Reading an antibody interface on a DnaA N-terminal domain

The site on this target poses a mixed chemical problem. Greasy side chains (F2, L7, V8, L12, A39, L40, I74 and L75) want to be covered by other greasy groups. Among them stand charges that want partners: R3 is positive, while D15, E42 and E43 are negative. The loop from M1 to N10 also offers backbone groups that can form hydrogen bonds. A binder has to cover the grease without stranding the charges.

The target is a DnaA N-terminal domain-containing protein from Metabacillus. The binder is an antibody Fv, made of a heavy-chain domain (VH) and a light-chain domain (VL). Its contacts come mostly from the variable loops, called H1 to H3 in VH and L1 to L3 in VL. Residues are numbered straight along each chain as shown.

Target sequence: MFRGGNLVHNTLQDDIFEAIKSEISPKAFKTWFSGANIALNEEKLIIVTAENEFASDWIKQHYSSLIKTTAEKILYKEVEVKIISKNDEEVSNTISSLL

Starting design: VH: QVQLLESGGGLVQPGGSLRLSCAASGFLLRYFAMSWVRQAPGKGLEWVSGISEGGGGTYYADSVKGRFTISRDNSKNTLYLQMNSLRAEDTAVYYCARIRLYLGDTLTIDYWGQGTLVTVSS VL: QSVLTQPPSASGTPGQRVTISCSGSSSLLGNSEVSWYQQLPGTAPKLLIYKNNERPSGVPDRFSGSKSGTSASLAISGLQSEDEADYYCSALDDSLDAFVFGGGTKLTVL

Backbone model:
């Protein structure tokens, strides 16, 4: 059974990714943000989950500022950004308690 | 601060209509699915309606289908419920409710407004 | 129609631990996560627990939740007089894209 009927949509992710695409090359976006997702937790924490650990490390090192600035512009408020990978199963359990 | 403020409740005769509004502040409505939930006097909570972030998906409890219409205006940060063909059993406090998408695709109502009273009586 | 069943009332004395049950069908609770709401007298509901056992910021850790199969439970340890309220469980019925609420439990602190 698909969960996502018409009630669920991640518009925040779409808006952030579109803004990031305007600032970096299509190749860079495809390389580092493919398979990634973005969630807002507790009004001020942006969690970016990258496809794998290599992507999360690269995004953390090179794109953290861009993501933060972009999200703050879209949301009109100060946010914090945390970047993790899908491989972070222990972090996933801990993040569930934070989310 | 997240706030939801309902308005538009009041006394109406059976068969009448009312339009409820819910003004959101402290967050952008665009990024949340929204819902109306009602509570008849002395009774429990009953889900009434839901609407997706962009408004493309609308959902209704069987008890209100065809009579109620949920809508949103994201540019005004406002949610609406048009209630037509009102019946005595629609008498309730109507709450505006925000739906948050948590990691793992879990949807949960995370904030509620103060409610607005709708009384349907001759 | 999907149903969540709660006891209509529960009680305890200050300092005790109280549990409130919530049961549903396998198609509802077997597949969906449970949330819990506290409604203090004369006020709107407030989110207490989400994703079966997670607490939002500001909810004391004496409130805890669990789910096993088709049954969920809210536990309140160190019961306090201000915990006197109505408590509702809820789940999303994924097949209908509709939330379902339990009938509510009135908790009395003796």
């Amino acid at each position: 059974m698909f969960r996502g009927g018409n009630l669920v949509h991640n518009t925040l992710q779409d808006d952030i990714f579109e803004a990031i695409k305007s600032e970096i090359s299509p190749k860079a976006f495809k390389t580092w943000f493919s398979g990634a997702n973005i969630a807002l937790n507790e009004e001020k924490l942006i969690i970016v989950t990258a496809e794998n650990e290599f992507a999360s490390d690269w995004i953390k090192q090179h794109y953290s500022s861009l993501i933060k600035t972009t999200a703050e512009k879209i949301l009109y408020k100060e946010v914090e950004v945390k970047i993790i990978s899908k491989n972070d199963e222990e972090v996933s359990n801990t993040i569930s308690s934070l989310l | 601060q997240v706030q939801l403020l309902e308005s538009g409740g009041g006394l109406v005769q059976p068969g009448g209509s009312l339009r409820l509004s819910c003004a959101a502040s402290g967050f952008l409505l665009r990024y949340f699915a929204m819902s109306w939930v009602r509570q008849a006097p002395g009774k429990g909570l009953e889900w009434v309606s839901g609407i997706s972030e962009g408004g493309g998906g609308t959902y209704y409890a069987d008890s209100v289908k065809g009579r109620f219409t949920i809508s949103r205006d994201n540019s005004k940060n406002t949610l609406y419920l048009q209630m037509n063909s009102l019946r005595a059993e629609d008498t309730a406090v109507y709450y505006c409710a925000r739906i948050r998408l948590y990691l793992g695709d879990t949807l949960t109502i995370d904030y509620w407004g103060q409610g607005t009273l709708v009384t349907v009586s001759s | 129609q999907s149903v969540l069943t709660q006891p209509p009332s529960a009680s305890g004395t200050p300092g005790q631990r109280v549990t409130i049950s919530c049961s549903g069908s396998s198609s509802l609770l077997g597949n969906s996560e449970v949330s819990w709401y506290q409604q203090l007298p004369g006020t709107a509901p407030k989110l207490l627990i989400y994703k079966n056992n997670e607490r939002p910021s500001g909810v004391p850790d004496r409130f805890s939740g669990s789910k096993s199969g088709t049954s969920a439970s809210l536990a309140i340890s160190g019961l306090q007089s201000e915990d006197e309220a109505d408590y509702y469980c809820s789940a999303l019925d994924d097949s209908l894209d509709a939330f379902v609420f339990g009938g509510g439990t009135k908790l009395t602190v003796l």

Every structure and every binding outcome here is computed by a model; nothing has been measured. Each variant is compared with the reference, meaning the best design so far, and it replaces the reference only if it is predicted to bind better.

1. Would E53D in VH make the binder better? E53 sits in loop H2, where its side chain hydrogen-bonds to the target's T11, both to the backbone and to the side chain. The mutation keeps the negative charge but shortens the side chain.

Prediction: Probably, yes, and the variant becomes the reference. D53 now reaches the backbone of the target's H9, N10 and T11 and rests against H9, while its own backbone also bonds to T11. Elsewhere, VH I99 gains contact with the target's L7. The shorter acid probably fits closer to this loop.

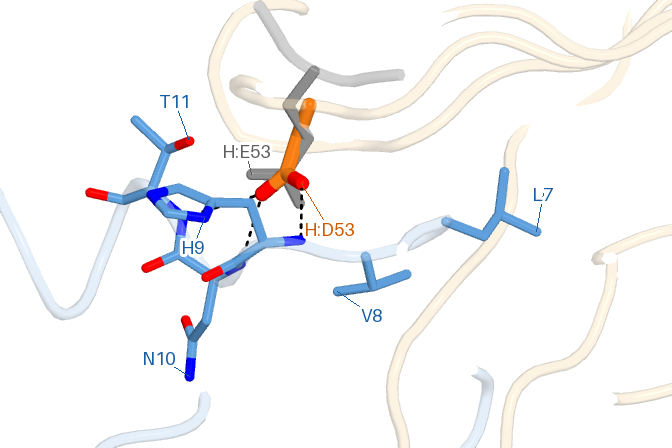
Close-up of E53D in VH, with the old side chain gray, the new one orange and target residues L7, V8, H9, N10 and T11 blue. The close-ups each come from a single predicted structure, whose polar contacts are dashed; the description keeps to bonds found in a majority of the models.

2. If the variant with R98Y in VH and K51Y in VL were made, would it lose grip on the target? R98, in H3, forms a salt bridge with the target's E43. K51, in L2, only grazes the target's N93. Both mutations swap a positive charge for an aromatic ring.

Prediction: Yes, its grip would loosen by a large margin, so the reference stays. The model cannot place this variant reliably, which leaves no new contacts to read. Losing the positive charge opposite E43 is a likely cause, but the two mutations are not separated here.

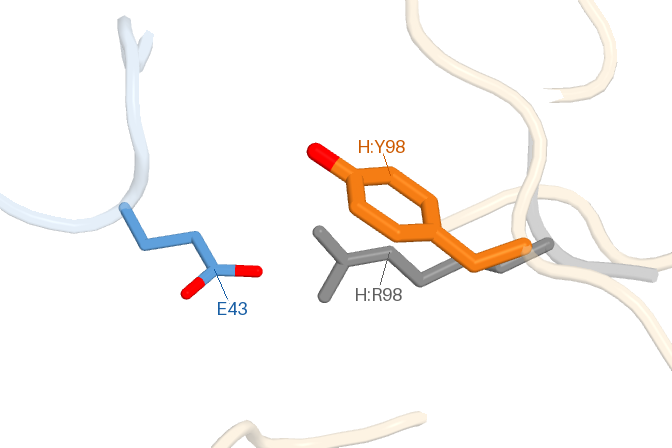
Close-up of R98Y in VH, with the target's E43.

3. Is the effect of D53S plus R98Q, both in VH, on affinity positive, negative, or null? D53 holds the backbone of the target's H9, N10 and T11, and R98 pairs with E43. Both replacements are polar but uncharged.

Prediction: Negative, and strongly so; the reference is kept. Again the model settles on no trustworthy placement. Serine and glutamine can still form hydrogen bonds, so the missing charges may be what matters, though the variant cannot say which loss weighs more.

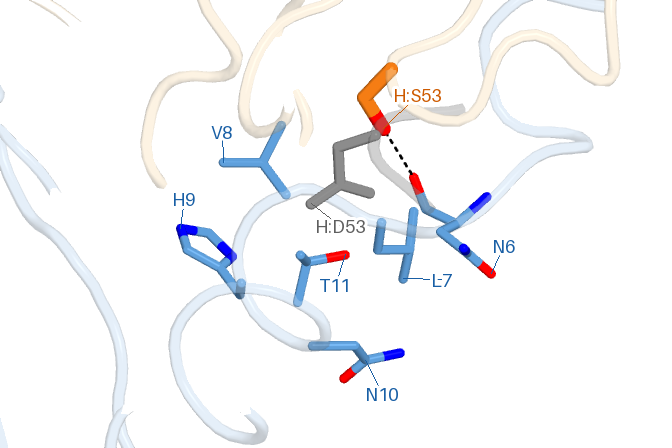
Close-up of D53S in VH, with target residues N6, L7, V8, H9, N10 and T11.

4. What is the expected binding outcome of Y31T plus I99E, both in VH? Y31, in H1, lies against the target's T11, L12, D15, I74 and L75 and hydrogen-bonds to D15. I99, in H3, touches the target's L7. One mutation trims a large aromatic residue; the other puts a negative charge where a greasy side chain was.

Prediction: Probably much diminished binding, and the reference does not change. No dependable placement emerges. Threonine is too small to cover what tyrosine covers, and a charge suits L7 poorly. Either could be responsible.

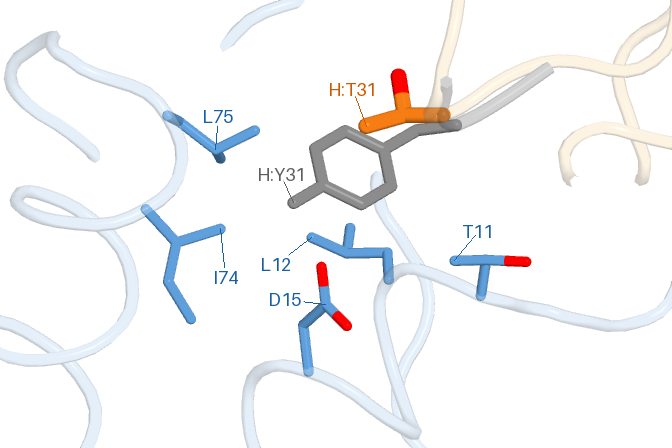
Close-up of Y31T in VH, laid onto the earlier design's pose, with target residues T11, L12, D15, I74 and L75.

5. Would Y31L in VH make the binder better? The same tyrosine is changed, this time alone. Leucine stays greasy and fairly large, but it has neither the aromatic ring nor the hydroxyl group.

Prediction: Probably not; it looks far worse, and the reference stands. The model is again unsure where the binder sits. Because this mutation is made alone, the loss belongs to position 31. Greasiness by itself does not seem to be enough there; the ring, the hydroxyl or both probably matter.

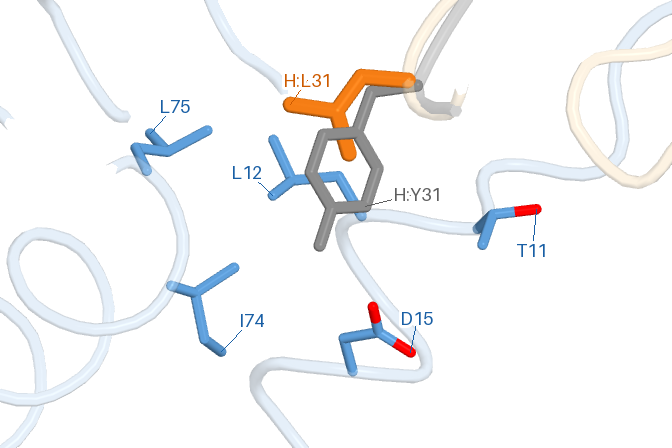
Close-up of Y31L in VH, laid onto the earlier design's pose, with target residues T11, L12, D15, I74 and L75.

6. If the variant with S52D and L103R in VH were made, would it lose grip on the target? S52, in H2, sits against the target's L7. L103, in H3, rests on the target's E89, away from the main contact area. Each mutation introduces a charge, negative at 52 and positive at 103.

Prediction: Yes, its grip would loosen greatly, and the reference is retained. There is no reliable placement to inspect. A charge facing greasy L7 is one plausible problem, whereas arginine near E89 might have been expected to help. The pair leaves the blame unassigned.

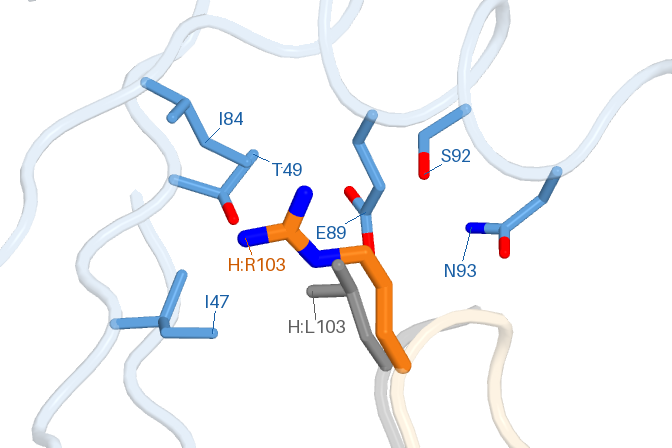
Close-up of L103R in VH, laid onto the earlier design's pose, with target residues I47, T49, I84, E89, S92 and N93.

7. Is the effect of L28E in VH on affinity positive, negative, or null? L28, in H1, covers part of the target's L75 and Y76. The mutation replaces a greasy side chain with a negatively charged one.

Prediction: Negative, so the reference remains. E28 still touches Y76 but no longer L75. In H3, the salt bridge from R100 to the target's E43 disappears, and D110 no longer sits close to E43, a neighbor of like charge. A charged side chain is probably a poor cover for leucine.

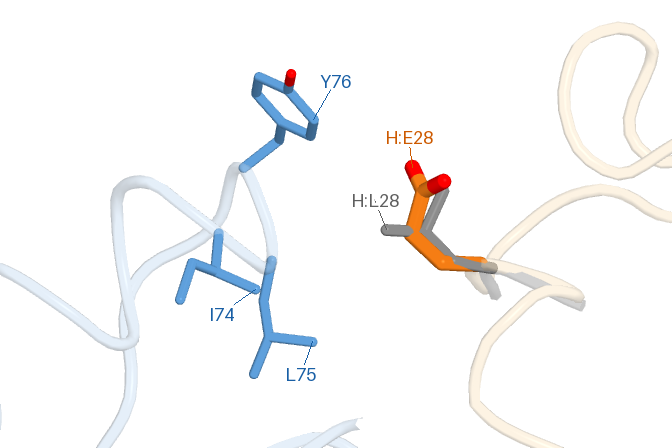
Close-up of L28E in VH, with target residues I74, L75 and Y76.

8. What is the expected binding outcome of F99S in VL? F99, in L3, comes only marginally near the target's L7. Serine is much smaller and polar.

Prediction: Probably diminished binding; the reference holds. S99 has no lasting contact, and the whole pose shifts. VH L101 gains the target's L12 and L40, and the backbone of VL S57 bonds to E42. In exchange, VH L28 loses L75, D53 loses the backbone of N10, and I99 loses L7. F99 touches so little directly that its own contacts do not explain the drop; its bulk may support the binding pose indirectly.

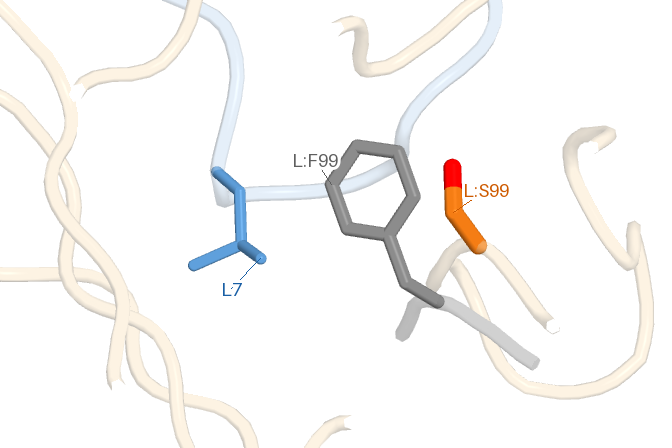
Close-up of F99S in VL, with the target's L7.

9. Would R30Y in VH together with E33F in VL make the binder better? R30, in H1, touches the target's T11 and forms a salt bridge with D15. E33, in L1, has no steady contact. Both mutations trade a charge for an aromatic ring.

Prediction: Probably not; it looks unchanged, and the reference stays in place. Y30 keeps T11 but gives up the salt bridge, while F33 finds the target's M1. VH S52 now hydrogen-bonds to the backbone of N6 and L7 but no longer rests on L7. VH L101 gains N10, and Y31 loses L75. The gains and losses may roughly cancel.

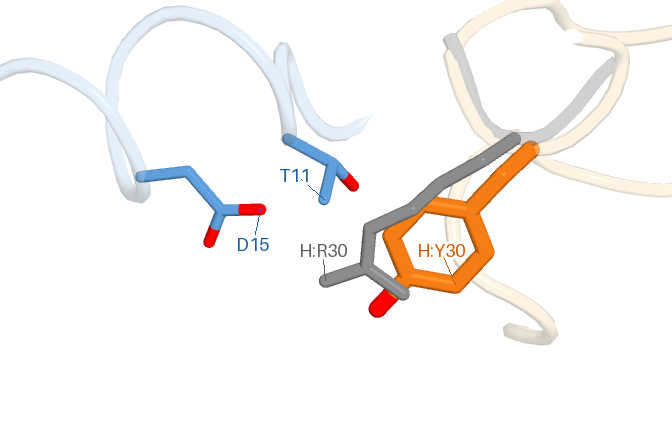
Close-up of R30Y in VH, with target residues T11 and D15.

10. If the N31D variant in VL were made, would it lose grip on the target? N31, in L1, comes just within range of the target's R3. The mutation adds a negative charge at nearly the same size.

Prediction: No, its grip stays the same, and so does the reference. An acid near an arginine sounds promising, but D31 makes no steady contact, which probably explains why the charge brings no benefit.

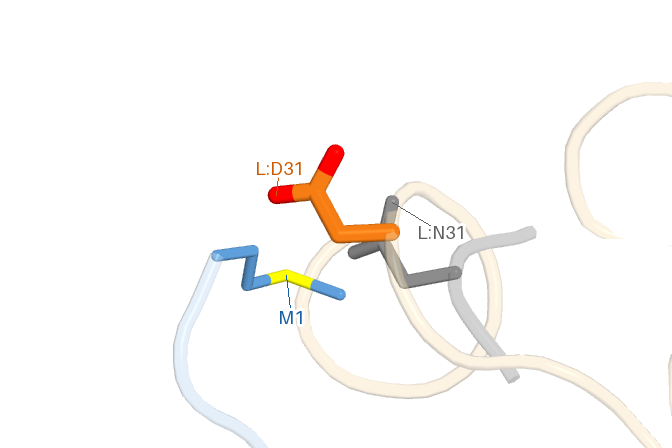
Close-up of N31D in VL, with the target's M1.

11. Is the effect of Y59F plus Y102F, both in VH, on affinity positive, negative, or null? Y59, in H2, lies against the target's N6 and L7. Y102, in H3, has no steady contact. Each mutation removes only a hydroxyl group and keeps the ring.

Prediction: Positive, and this variant becomes the reference. F59 touches the same two residues, and F102 still touches nothing steadily, so the contacts do not explain the gain. A less polar ring beside L7 may help, but the two mutations cannot be told apart.

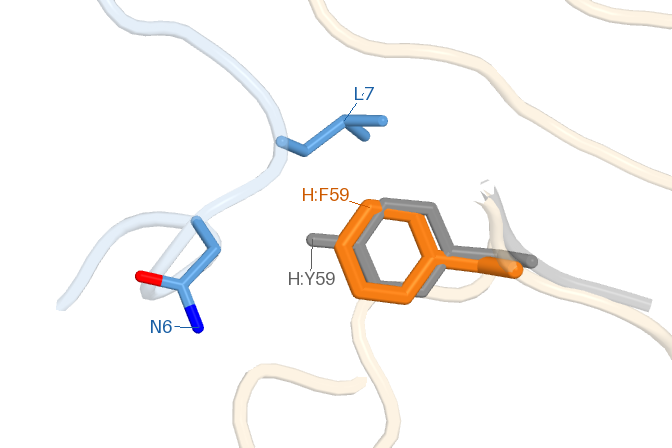
Close-up of Y59F in VH, with target residues N6 and L7.

12. What is the expected binding outcome of A33S plus F59L, both in VH? A33, in H1, touches the target's L7, and F59 covers N6 and L7. One mutation adds a small polar group; the other replaces a ring with a smaller greasy side chain.

Prediction: Probably diminished binding, so the reference is unchanged. S33 hydrogen-bonds to the backbone of L7, and L59 still reaches N6 and L7. Yet D53 loses its bond to the backbone of N10, its own backbone loses T11, and I99 loses L7. The new hydrogen bond apparently does not pay for these losses, whichever mutation causes them.

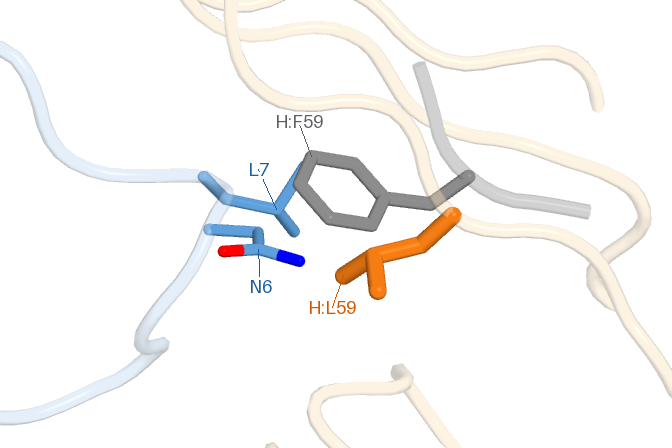
Close-up of F59L in VH, with target residues N6 and L7.

13. Would S52V in VH make the binder better? S52 rests on the target's L7. Valine is slightly larger and greasy.

Prediction: Probably not; it looks unchanged, and the reference carries on. V52 touches L7, V8 and H9, but A33 loses L7. The wider greasy contact is probably offset by that loss.

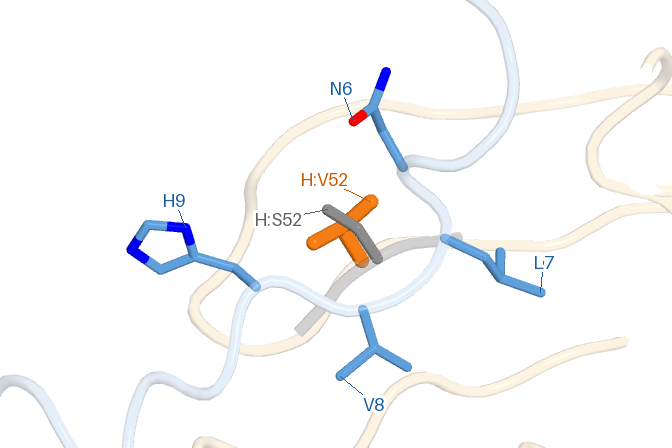
Close-up of S52V in VH, with target residues N6, L7, V8 and H9.

14. If the R100N variant in VH were made, would it lose grip on the target? R100, in H3, hydrogen-bonds to the backbone of the target's L40. Asparagine is shorter and uncharged.

Prediction: No, its grip would tighten, and the variant becomes the reference. N100 makes no steady contact, but nearby F102 now covers the target's A39 and L40. D53 loses its bond to the T11 side chain. The smaller residue may leave room for the phenylalanine, a good match for greasy neighbors.

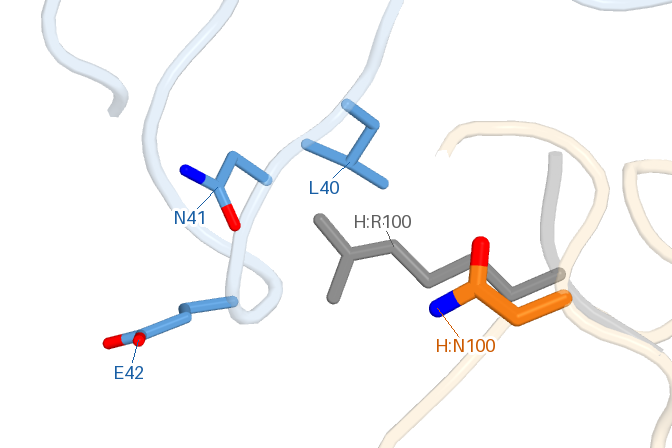
Close-up of R100N in VH, with target residues L40, N41 and E42.

15. Is the effect of L28V plus L101M, both in VH, on affinity positive, negative, or null? L28 covers the target's L75 and Y76, and L101, in H3, covers F2, V8 and N10. Both mutations change the shape of a greasy side chain without adding charge.

Prediction: Positive, and this variant becomes the reference. V28 and M101 touch the same residues as before. Around them, D53 regains the T11 side chain, F102 adds N10, and T106 hydrogen-bonds to the backbone of R3, while VL D97 loses L7. The new shapes may let the surrounding loops settle better, but credit cannot be split between them.

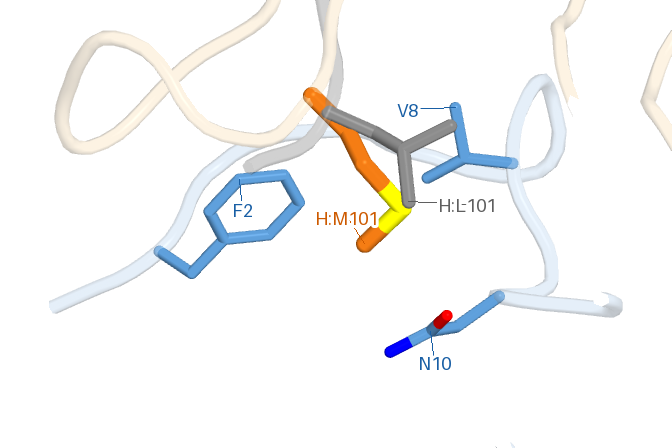
Close-up of L101M in VH, with target residues F2, V8 and N10.

The last reference is the overall best. It carries L28V, E53D, Y59F, R100N, L101M and Y102F, all in VH, and is predicted to bind far better than the starting design.

Final design: VH: QVQLLESGGGLVQPGGSLRLSCAASGFVLRYFAMSWVRQAPGKGLEWVSGISDGGGGTFYADSVKGRFTISRDNSKNTLYLQMNSLRAEDTAVYYCARINMFLGDTLTIDYWGQGTLVTVSS VL: QSVLTQPPSASGTPGQRVTISCSGSSSLLGNSEVSWYQQLPGTAPKLLIYKNNERPSGVPDRFSGSKSGTSASLAISGLQSEDEADYYCSALDDSLDAFVFGGGTKLTVL

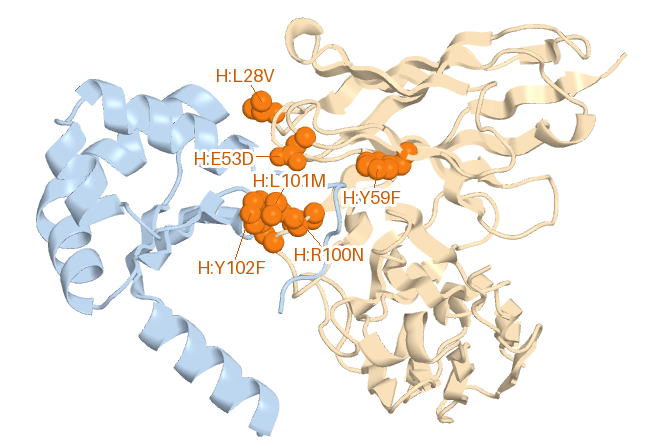
The whole final complex, with the target pale blue, the binder pale orange and the side chains that differ from the start shown as orange spheres.

What this target wants from a binder

The predictions favor a VH-led interface. At position 31 they favor tyrosine, which covers T11, L12, I74 and L75 while bonding to D15; leucine alone costs a great deal. At 53 they favor a short acid facing the H9 to T11 backbone: aspartate beats glutamate, and serine fails, though only alongside a change at 98. At 98 a positive charge opposite E43 looks valuable, but both neutral replacements came with other mutations.

Around L7, greasy or small side chains look best. Phenylalanine suits 59, although its gain came together with Y102F. Serine and valine do equally well at 52. Charges at 52 or 99 appear only in failing pairs, so they are suspect rather than proven harmful. Position 28 wants a greasy residue, since glutamate alone weakens the predicted binding. Methionine at 101 and phenylalanine at 102 cover the grease in the best design, and a small neutral residue at 100 is favored over arginine.

VL plays a smaller part. Its D94 pairs with R3 but is never varied. F99 is worth keeping, while position 31 tolerates either asparagine or aspartate. The main things to avoid are putting charge against grease, removing a charge that already has a partner, and assuming that one added contact must improve binding.